The target is the protease stability complex PrcB-like protein from Planifilum.

Target sequence: MEDKRREPAPFQLITRDEEKKLPSPVVRWIASAKAKRGTHLFTYDDRQYLLITAGVRPNPGYRLTLSQIRSGKQGWEIVVKESGPQPGKVYPQVLFVPYLLGEVRKTVKVIEEGTGKPFGADRDPDAPLQ

Starting nanobody sequence: QVQLVESGGGLVQAGGTLKLSCAASGSISSFDLMAWYRQAPGKQRELVASIDKDGGTDYADSVKGRFTISKDNAENTLYLRMNSLKPEDTAVYYCKAELYGEYNDTLYWGQGTQVTVSS

Here is the predicted structure of the unmutated complex.
């Protein structure tokens, strides 16, 4: 019989259904932190939670996606991508908060896809000026 | 688009009672969470009380036993009953509603109603 259980990945996404069942201190921390663009860590009861949030966006055309989890010389990297509204598509004008929540089991860095910078290093995306 | 409009604020003496209402322009039964927040001058907006789709409630420690959140799905209205008011309860009170997606939240806010508690 083959045992395929391995040490969990350094970052494991938590689904919305799982999020609802987290301890109250963790749920309150998520609520307080998710509007603040960037990366947030919280340790509760020997488990470490990572919140990666785009912050408050003006419409639902924004998405935050997990592109890759990769191993590097100085530890694990979590690569994320924020996508904006599609040109020409109309969106409702409502506040929207794209975020990813997961459990971390090793030291990780959150990296912006394309730029290689730590996610949240710049505040809002710069608008094209010209 | 759902609009949220708060009412019921005003000036009240310490120890008094107020009931805030938040009227929605559409159905509130689909929201995953509704809440009252407050913001005093020079302070960050803070959670006061929340109620989920199943009627589960949560309260800030500073208001437990004094404030009660409730909702009426038929009237599309969220309520906050505030008893034993203290000067530190003085703030603008905001209604919030949330819809949960898998990796996102959609947020609706009211414009706020002023509550002033005099000693």
């Amino acid at each position: 019989m083959e045992d395929k259980r391995r040490e969990p990945a350094p970052f494991q996404l938590i689904t919305r259904d799982e999020e609802k069942k987290l301890p109250s201190p963790v749920v309150r921390w998520i609520a307080s932190a998710k509007a603040k663009r960037g990366t947030h860590l919280f340790t509760y009861d020997d488990r470490q939670y990572l919140l990666i949030t785009a912050g408050v966006r003006p419409n639902p055309g924004y998405r935050l996606t997990l592109s890759q989890i990769r191993s590097g010389k100085q530890g694990w990297e979590i690569v994320v991508k924020e996508s904006g509204p599609q040109p020409g598509k109309v969106y409702p004008q409502v506040l929207f908060v794209p975020y990813l929540l997961g459990e971390v089991r090793k030291t990780v860095k959150v990296i912006e896809e394309g730029t290689g910078k730590p996610f949240g290093a710049d505040r809002d995306p710069d608008a094209p000026l010209q | 688009q759902v609009q949220l409009v708060e009412s019921g604020g005003g000036l009240v003496q310490a120890g008094g009672t107020l009931k805030l209402s938040c009227a929605a322009s559409g159905s509130i039964s689909s929201f995953d969470l509704m809440a009252w927040y407050r913001q005093a001058p020079g302070k960050q907006r803070e959670l006061v009380a929340s109620i989920d789709k199943d009627g589960g409630t949560d309260y800030a420690d500073s208001v437990k036993g004094r404030f009660t959140i409730s909702k009426d799905n038929a009237e599309n209205t969220l309520y906050l009953r505030m008893n034993s008011l203290k000067p530190e309860d003085t703030a603008v009170y905001y209604c919030k509603a949330e819809l949960y997606g898998e990796y996102n939240d959609t947020l609706y806010w009211g414009q706020g109603t002023q509550v002033t508690v005099s000693s």

All structures and binding effects described here are predicted by computation, and none is measured.

## Round 1

Problem: Would replacing the starting nanobody, our first incumbent, with its Tyr103Asp and Tyr108Lys variant improve binding?

Solution: No, a large setback is predicted, so neither swap is kept. In the binder's CDR3 loop, Tyr103 pairs backbones with target Tyr99 and rests against target Leu100, while Tyr108 lies on target Val94. The variant cannot be placed reliably, plausibly because charged side chains suit these hydrophobic partners poorly.

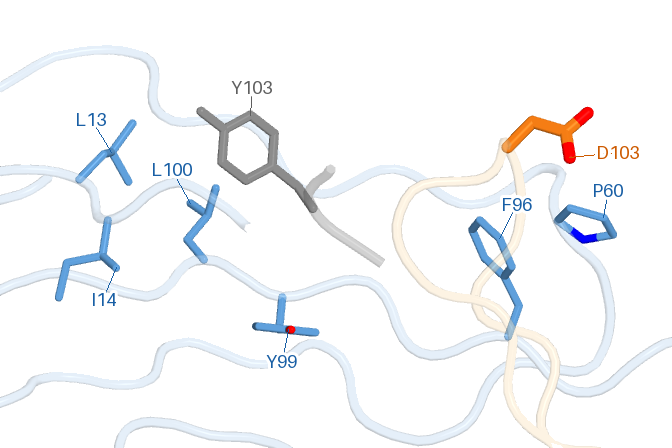
Tyr103Asp is overlaid on the earlier pose near target Tyr99 and Leu100, with the old side chain gray, the new one orange and target residues blue. Dashes in these pictures mark polar contacts in a single prediction; the text goes by what most predictions agree on, which may be fewer bonds.

## Round 2

Problem: Would Asn104Tyr with Thr106Trp count as affinity maturation?

Solution: No, predicted affinity erodes sharply. Binder Asn104 touches target Phe96 and hydrogen-bonds through its backbone to target Arg16, and binder Thr106 sits against target Val94. No dependable binding mode emerges for the variant. Although aromatic rings often suit hydrophobic neighbors, this pair may be too bulky.

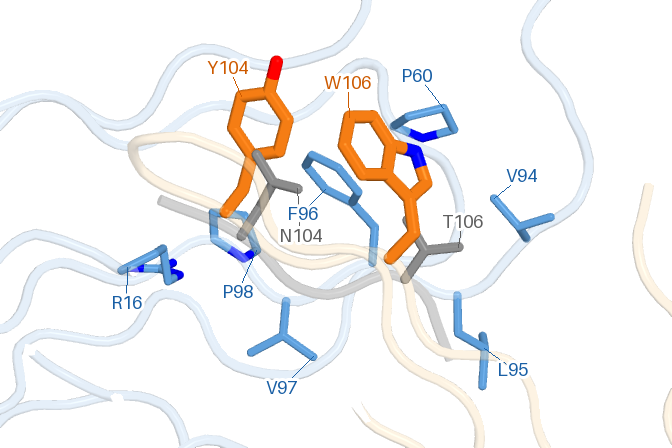
Asn104Tyr and Thr106Trp are shown with target Arg16, Val94 and Phe96.

## Round 3

Problem: Which binds more strongly, the incumbent or a variant with Lys53Arg and Tyr100Gly?

Solution: The incumbent is predicted to be stronger. CDR2 position 53 makes no lasting contact with either side chain. In CDR3, Tyr100 leans on target Arg16, which glycine only grazes. That arginine gains a salt bridge to binder Asp32, but loses its bridge to binder Asp105 and its hydrogen bonds to the binder backbone at Gly101 and Asn104.

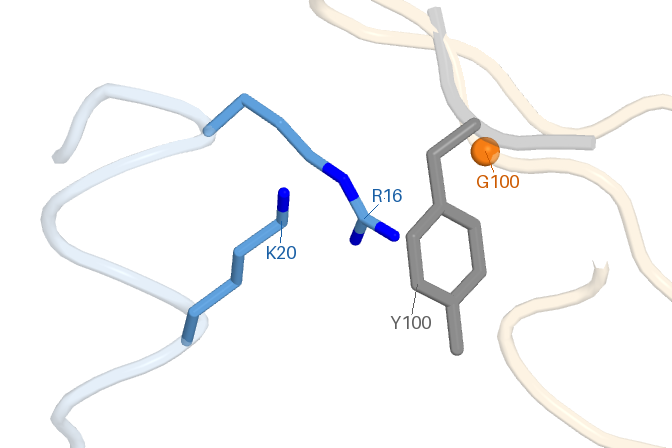
Tyr100Gly is shown with target Arg16 and Lys20.

## Round 4

Problem: Does Tyr100Gly alone weaken or strengthen the binder's grip?

Solution: It weakens the predicted grip. The glycine backbone hydrogen-bonds to target Arg16, which again bridges to binder Asp32 and releases binder Gly101 and Asn104. In this sequence, the new bonds apparently fail to repay the loss of the old ones and of the ring's packing.

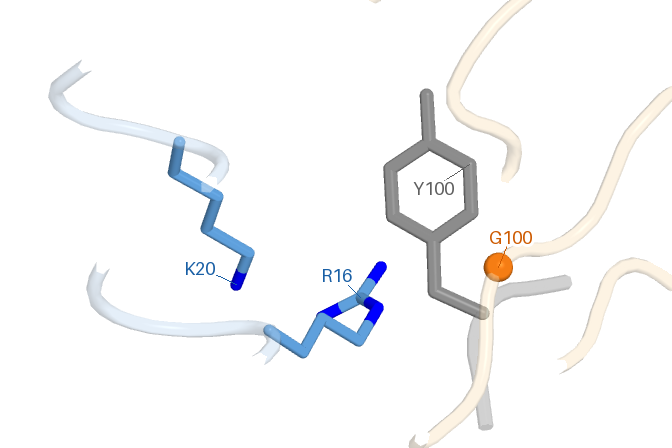
The lone Tyr100Gly swap appears beside target Arg16 and Lys20.

## Round 5

Problem: Would adopting Asp105Met and Leu107His improve on the incumbent?

Solution: No, the computed setback is severe. Binder Asp105 forms salt bridges with target Arg16 and Lys34 and pairs backbones with target Val97. Binder Leu107 covers that valine and pairs backbones with target Leu95. The variant finds no convincing position, perhaps because it both removes a complementary charge and makes a hydrophobic contact more polar.

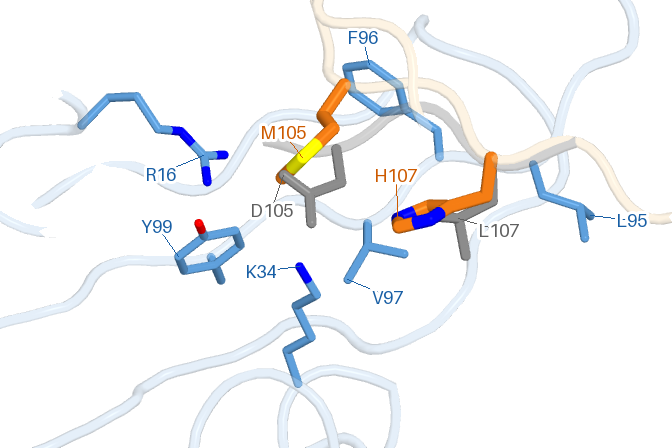
Asp105Met and Leu107His are overlaid on the earlier pose near target Arg16, Lys34, Leu95 and Val97.

## Round 6

Problem: Do Gly56Ser and Asp105Ser together mature affinity?

Solution: Yes, predicted affinity rises, and both swaps enter the incumbent. Binder Ser105 keeps the backbone pairing with target Val97 and trades the aspartate's salt bridges for a hydrogen bond to target Lys34, suggesting that a small polar group suffices. CDR2 position 56 has no persistent contact before or after, but the credit cannot be divided, and the contacts do not explain the gain.

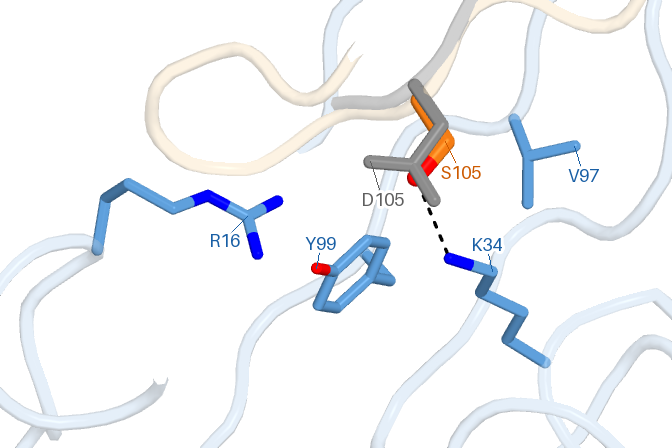
Asp105Ser is shown with target Arg16, Lys34 and Val97.

## Round 7

Problem: Rank Asn104Phe plus Ser105Tyr against the incumbent: which binds more strongly?

Solution: The incumbent, by a wide predicted margin. Its Asn104 lies against target Phe96, and its Ser105 bonds to target Lys34 and Val97. With rings at both positions, no trustworthy pose appears. They may crowd the close approach that backbone pairing requires.

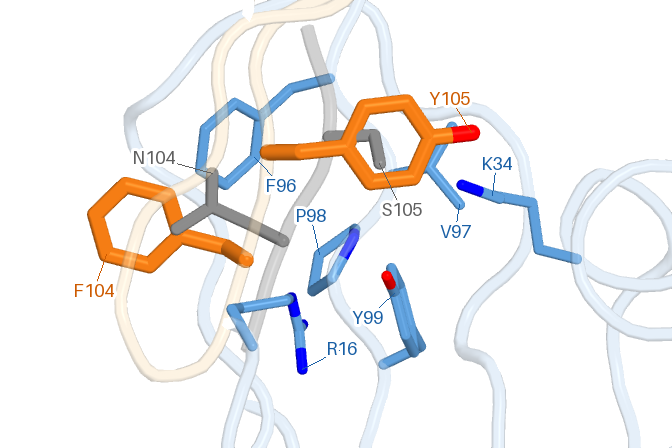
Asn104Phe and Ser105Tyr appear among target Lys34, Phe96 and Val97.

## Round 8

Problem: Does Ser105Arg loosen or tighten the binder's hold?

Solution: It greatly loosens the modelled hold. Binder Ser105 offers a small hydroxyl to target Lys34, whereas arginine brings a long, positive side chain toward that lysine and target Arg16. Repulsion and crowding are plausible causes, though the variant's placement is too uncertain to show either.

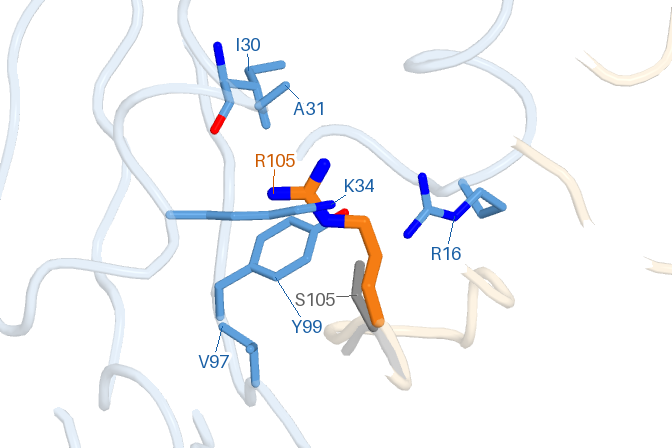
Ser105Arg is overlaid on the earlier pose near target Arg16, Lys34 and Val97.

## Round 9

Problem: Would trading the incumbent for its Ser105Leu variant be an improvement?

Solution: No, a major setback is predicted. Leucine cannot reproduce the serine's side-chain hydrogen bond to target Lys34, and the binder has no clear seat on the target. Since leucine is neutral, charge repulsion seems not to be the only hazard here.

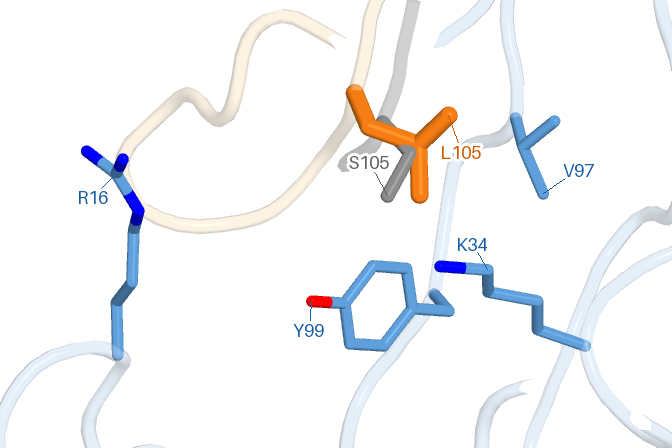
Ser105Leu is shown with target Lys34, Val97 and Tyr99.

## Round 10

Problem: Is Gly101Met with Ser105Gly an affinity-maturing change?

Solution: No, computed affinity falls steeply. In the incumbent, the Gly101 backbone bonds to target Arg16 and Ser105 bonds to target Lys34, but the variant gives no reliable complex. Removing one glycine and adding another could reshape CDR3, besides costing the serine hydroxyl.

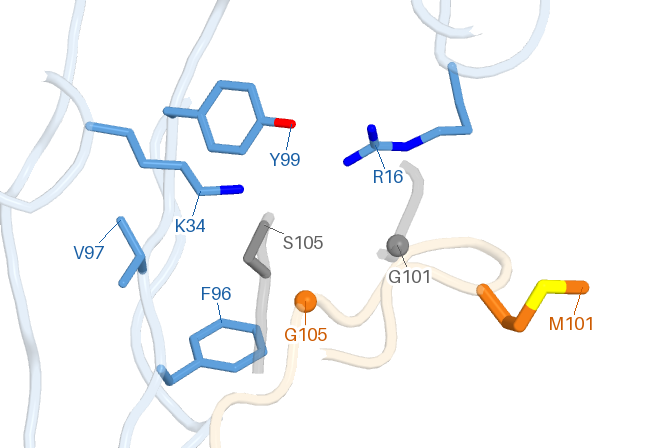
Gly101Met and Ser105Gly are overlaid on the earlier pose near target Arg16, Lys34 and Phe96.

## Round 11

Problem: Which holds the target more strongly, Gly101Asp or the incumbent?

Solution: The incumbent is expected to be far stronger. Binder Gly101 bonds to target Arg16 through its backbone, so an acid might look attractive, yet the variant lacks a credible pose. The loop may need a turn that glycine makes easily, which would also fit the result with methionine.

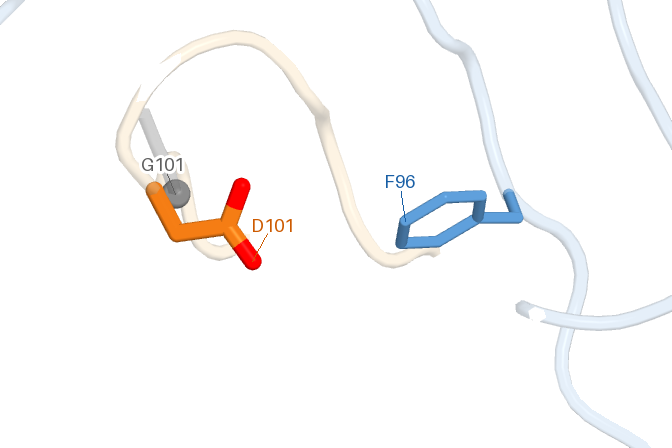
Gly101Asp is shown with target Phe96.

## Round 12

Problem: Do Asp58Glu and Ser105Leu strengthen or weaken the grip?

Solution: They greatly weaken the predicted grip. In CDR2, Asp58 forms a salt bridge with target Arg28 that the longer glutamate does not keep. Binder Leu105 retains the backbone pairing and presses on target Lys34 and Val97, but loses the hydrogen bond to the lysine. Target Arg16 leaves binder Gly101 and Asn104 for binder Asp32. Ser105Leu is already very costly alone, so the share due to Asp58Glu is unclear.

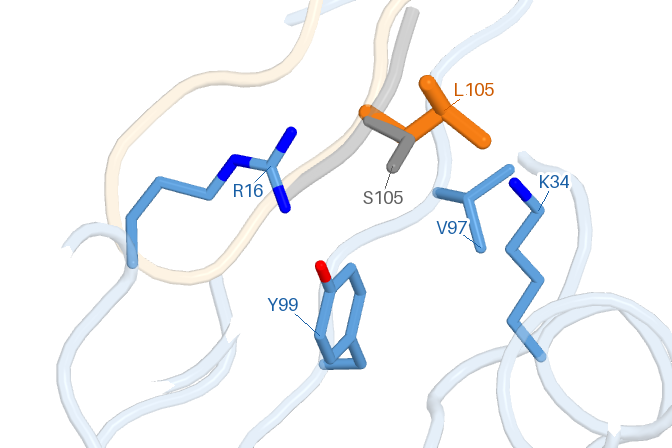
Ser105Leu appears beside target Arg16, Lys34 and Val97.

## Round 13

Problem: Would moving to Tyr103Met with Asn104Phe give a better binder?

Solution: No, the modelled setback is large. Binder Met103 still pairs with target Tyr99 and touches target Leu100, and binder Phe104 still meets target Phe96. Target Arg16 exchanges its bonds to the binder backbone at 101 and 104 for a salt bridge with binder Asp32. With so much preserved, the contacts leave the size of the loss unexplained.

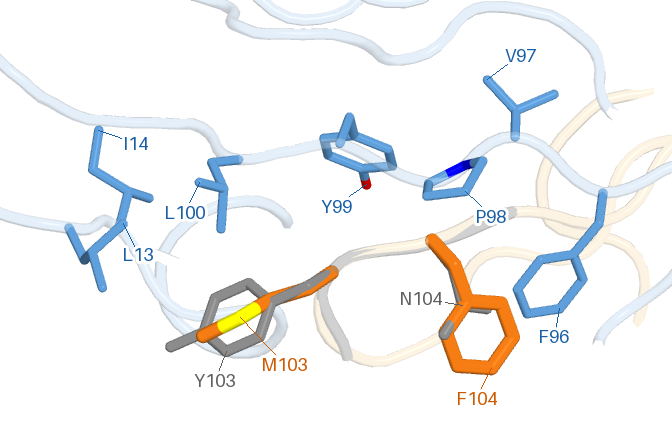
Tyr103Met and Asn104Phe are shown with target Phe96, Tyr99 and Leu100.

## Round 14

Problem: Does Tyr100Gly mature affinity in the incumbent that carries Ser56 and Ser105?

Solution: Yes, predicted affinity improves, and the swap is kept. Glycine gives up nearly all the ring's contact with target Arg16, which releases binder Gly101 and Asn104 and bridges to binder Asp32. That aspartate also sits near the like-charged target Glu19, while binder Asp52 gains a hydrogen bond to target Ser24.

The same swap loses in round 4, so its effect depends on one or both serines. Perhaps target Arg16 pairs more profitably with binder Asp32 once binder Asp105 no longer competes for it.

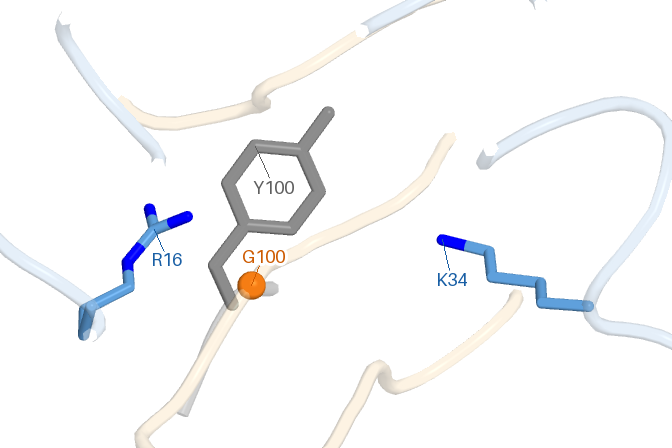
Tyr100Gly is shown with target Arg16 and Lys34.

## Round 15

Problem: How does Ser105Gly rank against the incumbent?

Solution: The incumbent is predicted to bind much more strongly. Its Ser105 touches and hydrogen-bonds to target Lys34 while pairing backbones with target Val97. The glycine variant has no well-defined placement. Smallness alone therefore seems insufficient: the hydroxyl, a less flexible backbone or both may matter.

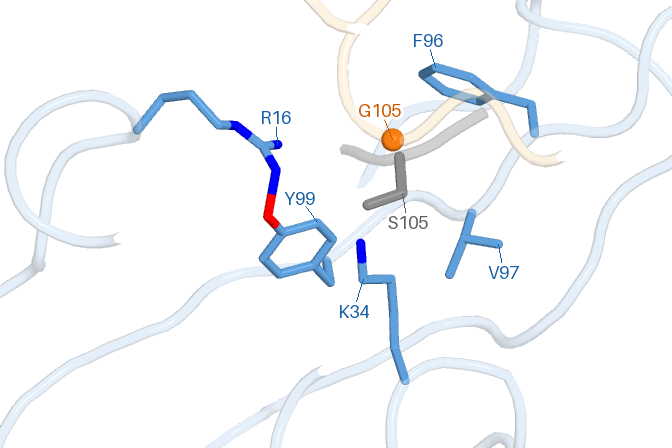
Ser105Gly appears with target Lys34, Phe96 and Val97.

## Round 16

Problem: Is the grip firmer or weaker with Ser50Lys and Leu107Phe?

Solution: The predicted grip is weaker. Binder Phe107 keeps the leucine's contacts with target Leu95 and Val97 and also reaches target Lys34, Ala35 and Val56, while binder Tyr108 gains contact with target Val94. In CDR2, however, Ser50 only brushes target Arg28, and lysine puts a positive charge beside it. Hydrogen bonds from binder Ser56 to that arginine and from binder Asp52 to target Ser24 disappear. Repulsion may outweigh the added packing, though neither swap is tested alone.

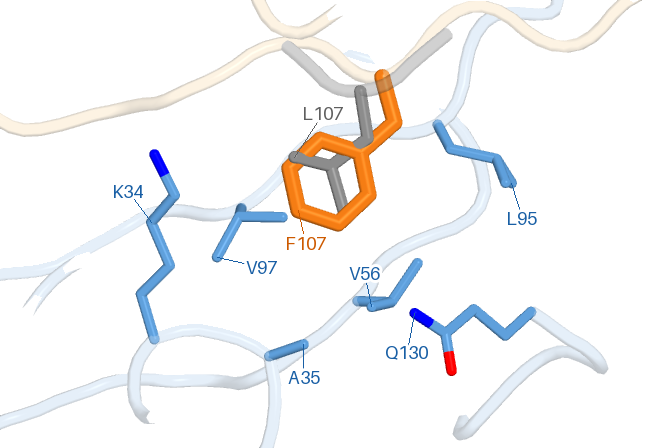
Leu107Phe is shown with target Lys34, Ala35, Val56 and Val97.

## Round 17

Problem: Would a variant with Lys53Arg and Glu98Asp improve on the incumbent?

Solution: Yes, an improvement is predicted, and both swaps carry forward. Binder Arg53, like the lysine before it, lies near the positive target Arg16, but adds packing against target Lys20. In CDR3, the shorter Asp98 keeps the salt bridge to target Lys34 and gives up contact with target Ala31. Binder Ser50 and the backbone of binder Ser56 gain hydrogen bonds to target Arg28. A better-seated CDR2 may explain the gain, which belongs to the pair.

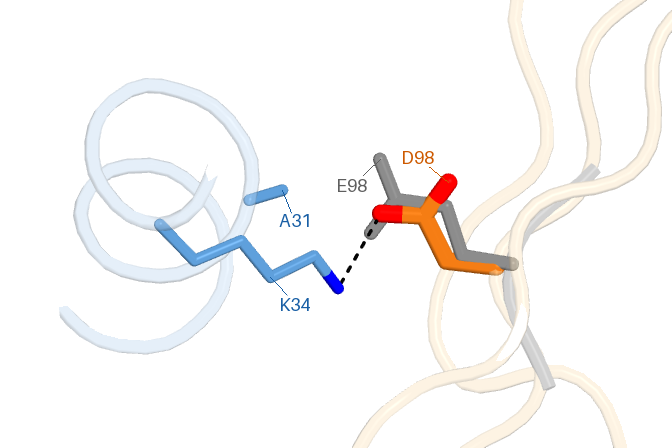
Glu98Asp is shown with target Ala31 and Lys34.

## Round 18

Problem: Would Ser50Tyr with Ser105Phe qualify as affinity maturation?

Solution: No, predicted affinity drops heavily. The serines' hydrogen bonds to target Arg28 and Lys34 vanish as the binder shifts position, and binder Ser56 also lets go of that arginine. Binder Phe105 now lies against target Ala9, Pro10, Ile69 and Trp76, while binder Tyr50 skims target Lys73. The move suggests that the original site cannot accommodate both rings.

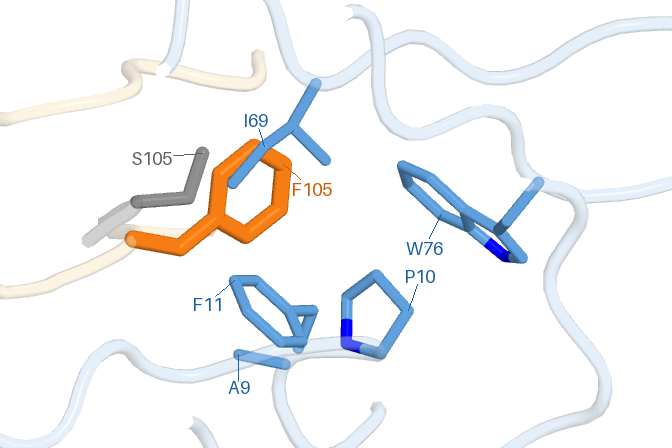
Ser105Phe is shown near target Ala9, Pro10, Ile69 and Trp76, with the old binder overlaid on the new pose.

## What the predictions favor

The best design is the incumbent from round 17, which carries Lys53Arg, Gly56Ser, Glu98Asp, Tyr100Gly and Asp105Ser. It is predicted to bind far better than the starting nanobody, and its interface is modelled with confidence.

Final sequence: QVQLVESGGGLVQAGGTLKLSCAASGSISSFDLMAWYRQAPGKQRELVASIDRDGSTDYADSVKGRFTISKDNAENTLYLRMNSLKPEDTAVYYCKADLGGEYNSTLYWGQGTQVTVSS

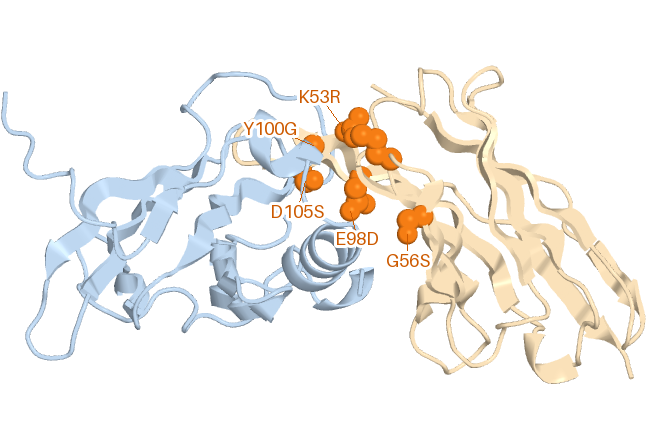
The final complex has the target in pale blue and the binder in pale orange, with side chains that differ from the start as orange spheres.

The predictions favor a CDR3 that runs along the target's strand, pairing the backbones of binder Tyr103, Ser105 and Leu107 with target Tyr99, Val97 and Leu95. Binder Tyr103 and Leu107 supply hydrophobic packing, while the compact Asn104 and Thr106 rest on target Phe96 and Val94. Position 105 does best with a small polar side chain, serine, that can hydrogen-bond to target Lys34.

Around this core, the target's positive residues favor acids and hydroxyls. Binder Asp32 meets target Arg16, binder Asp98 meets target Lys34, and binder Ser50, Asp52, Ser56 and Asp58 gather around target Arg28. Glycine is preferred at binder position 101, but at 100 it helps only after Ser56 and Ser105 are in place.

The clearest swaps to avoid are arginine, leucine or glycine at binder position 105 and aspartate at 101. On the less direct evidence of paired swaps, the predictions also disfavor charges in place of the tyrosines at 103 and 108, large rings across 104 to 106, and a lysine facing target Arg28.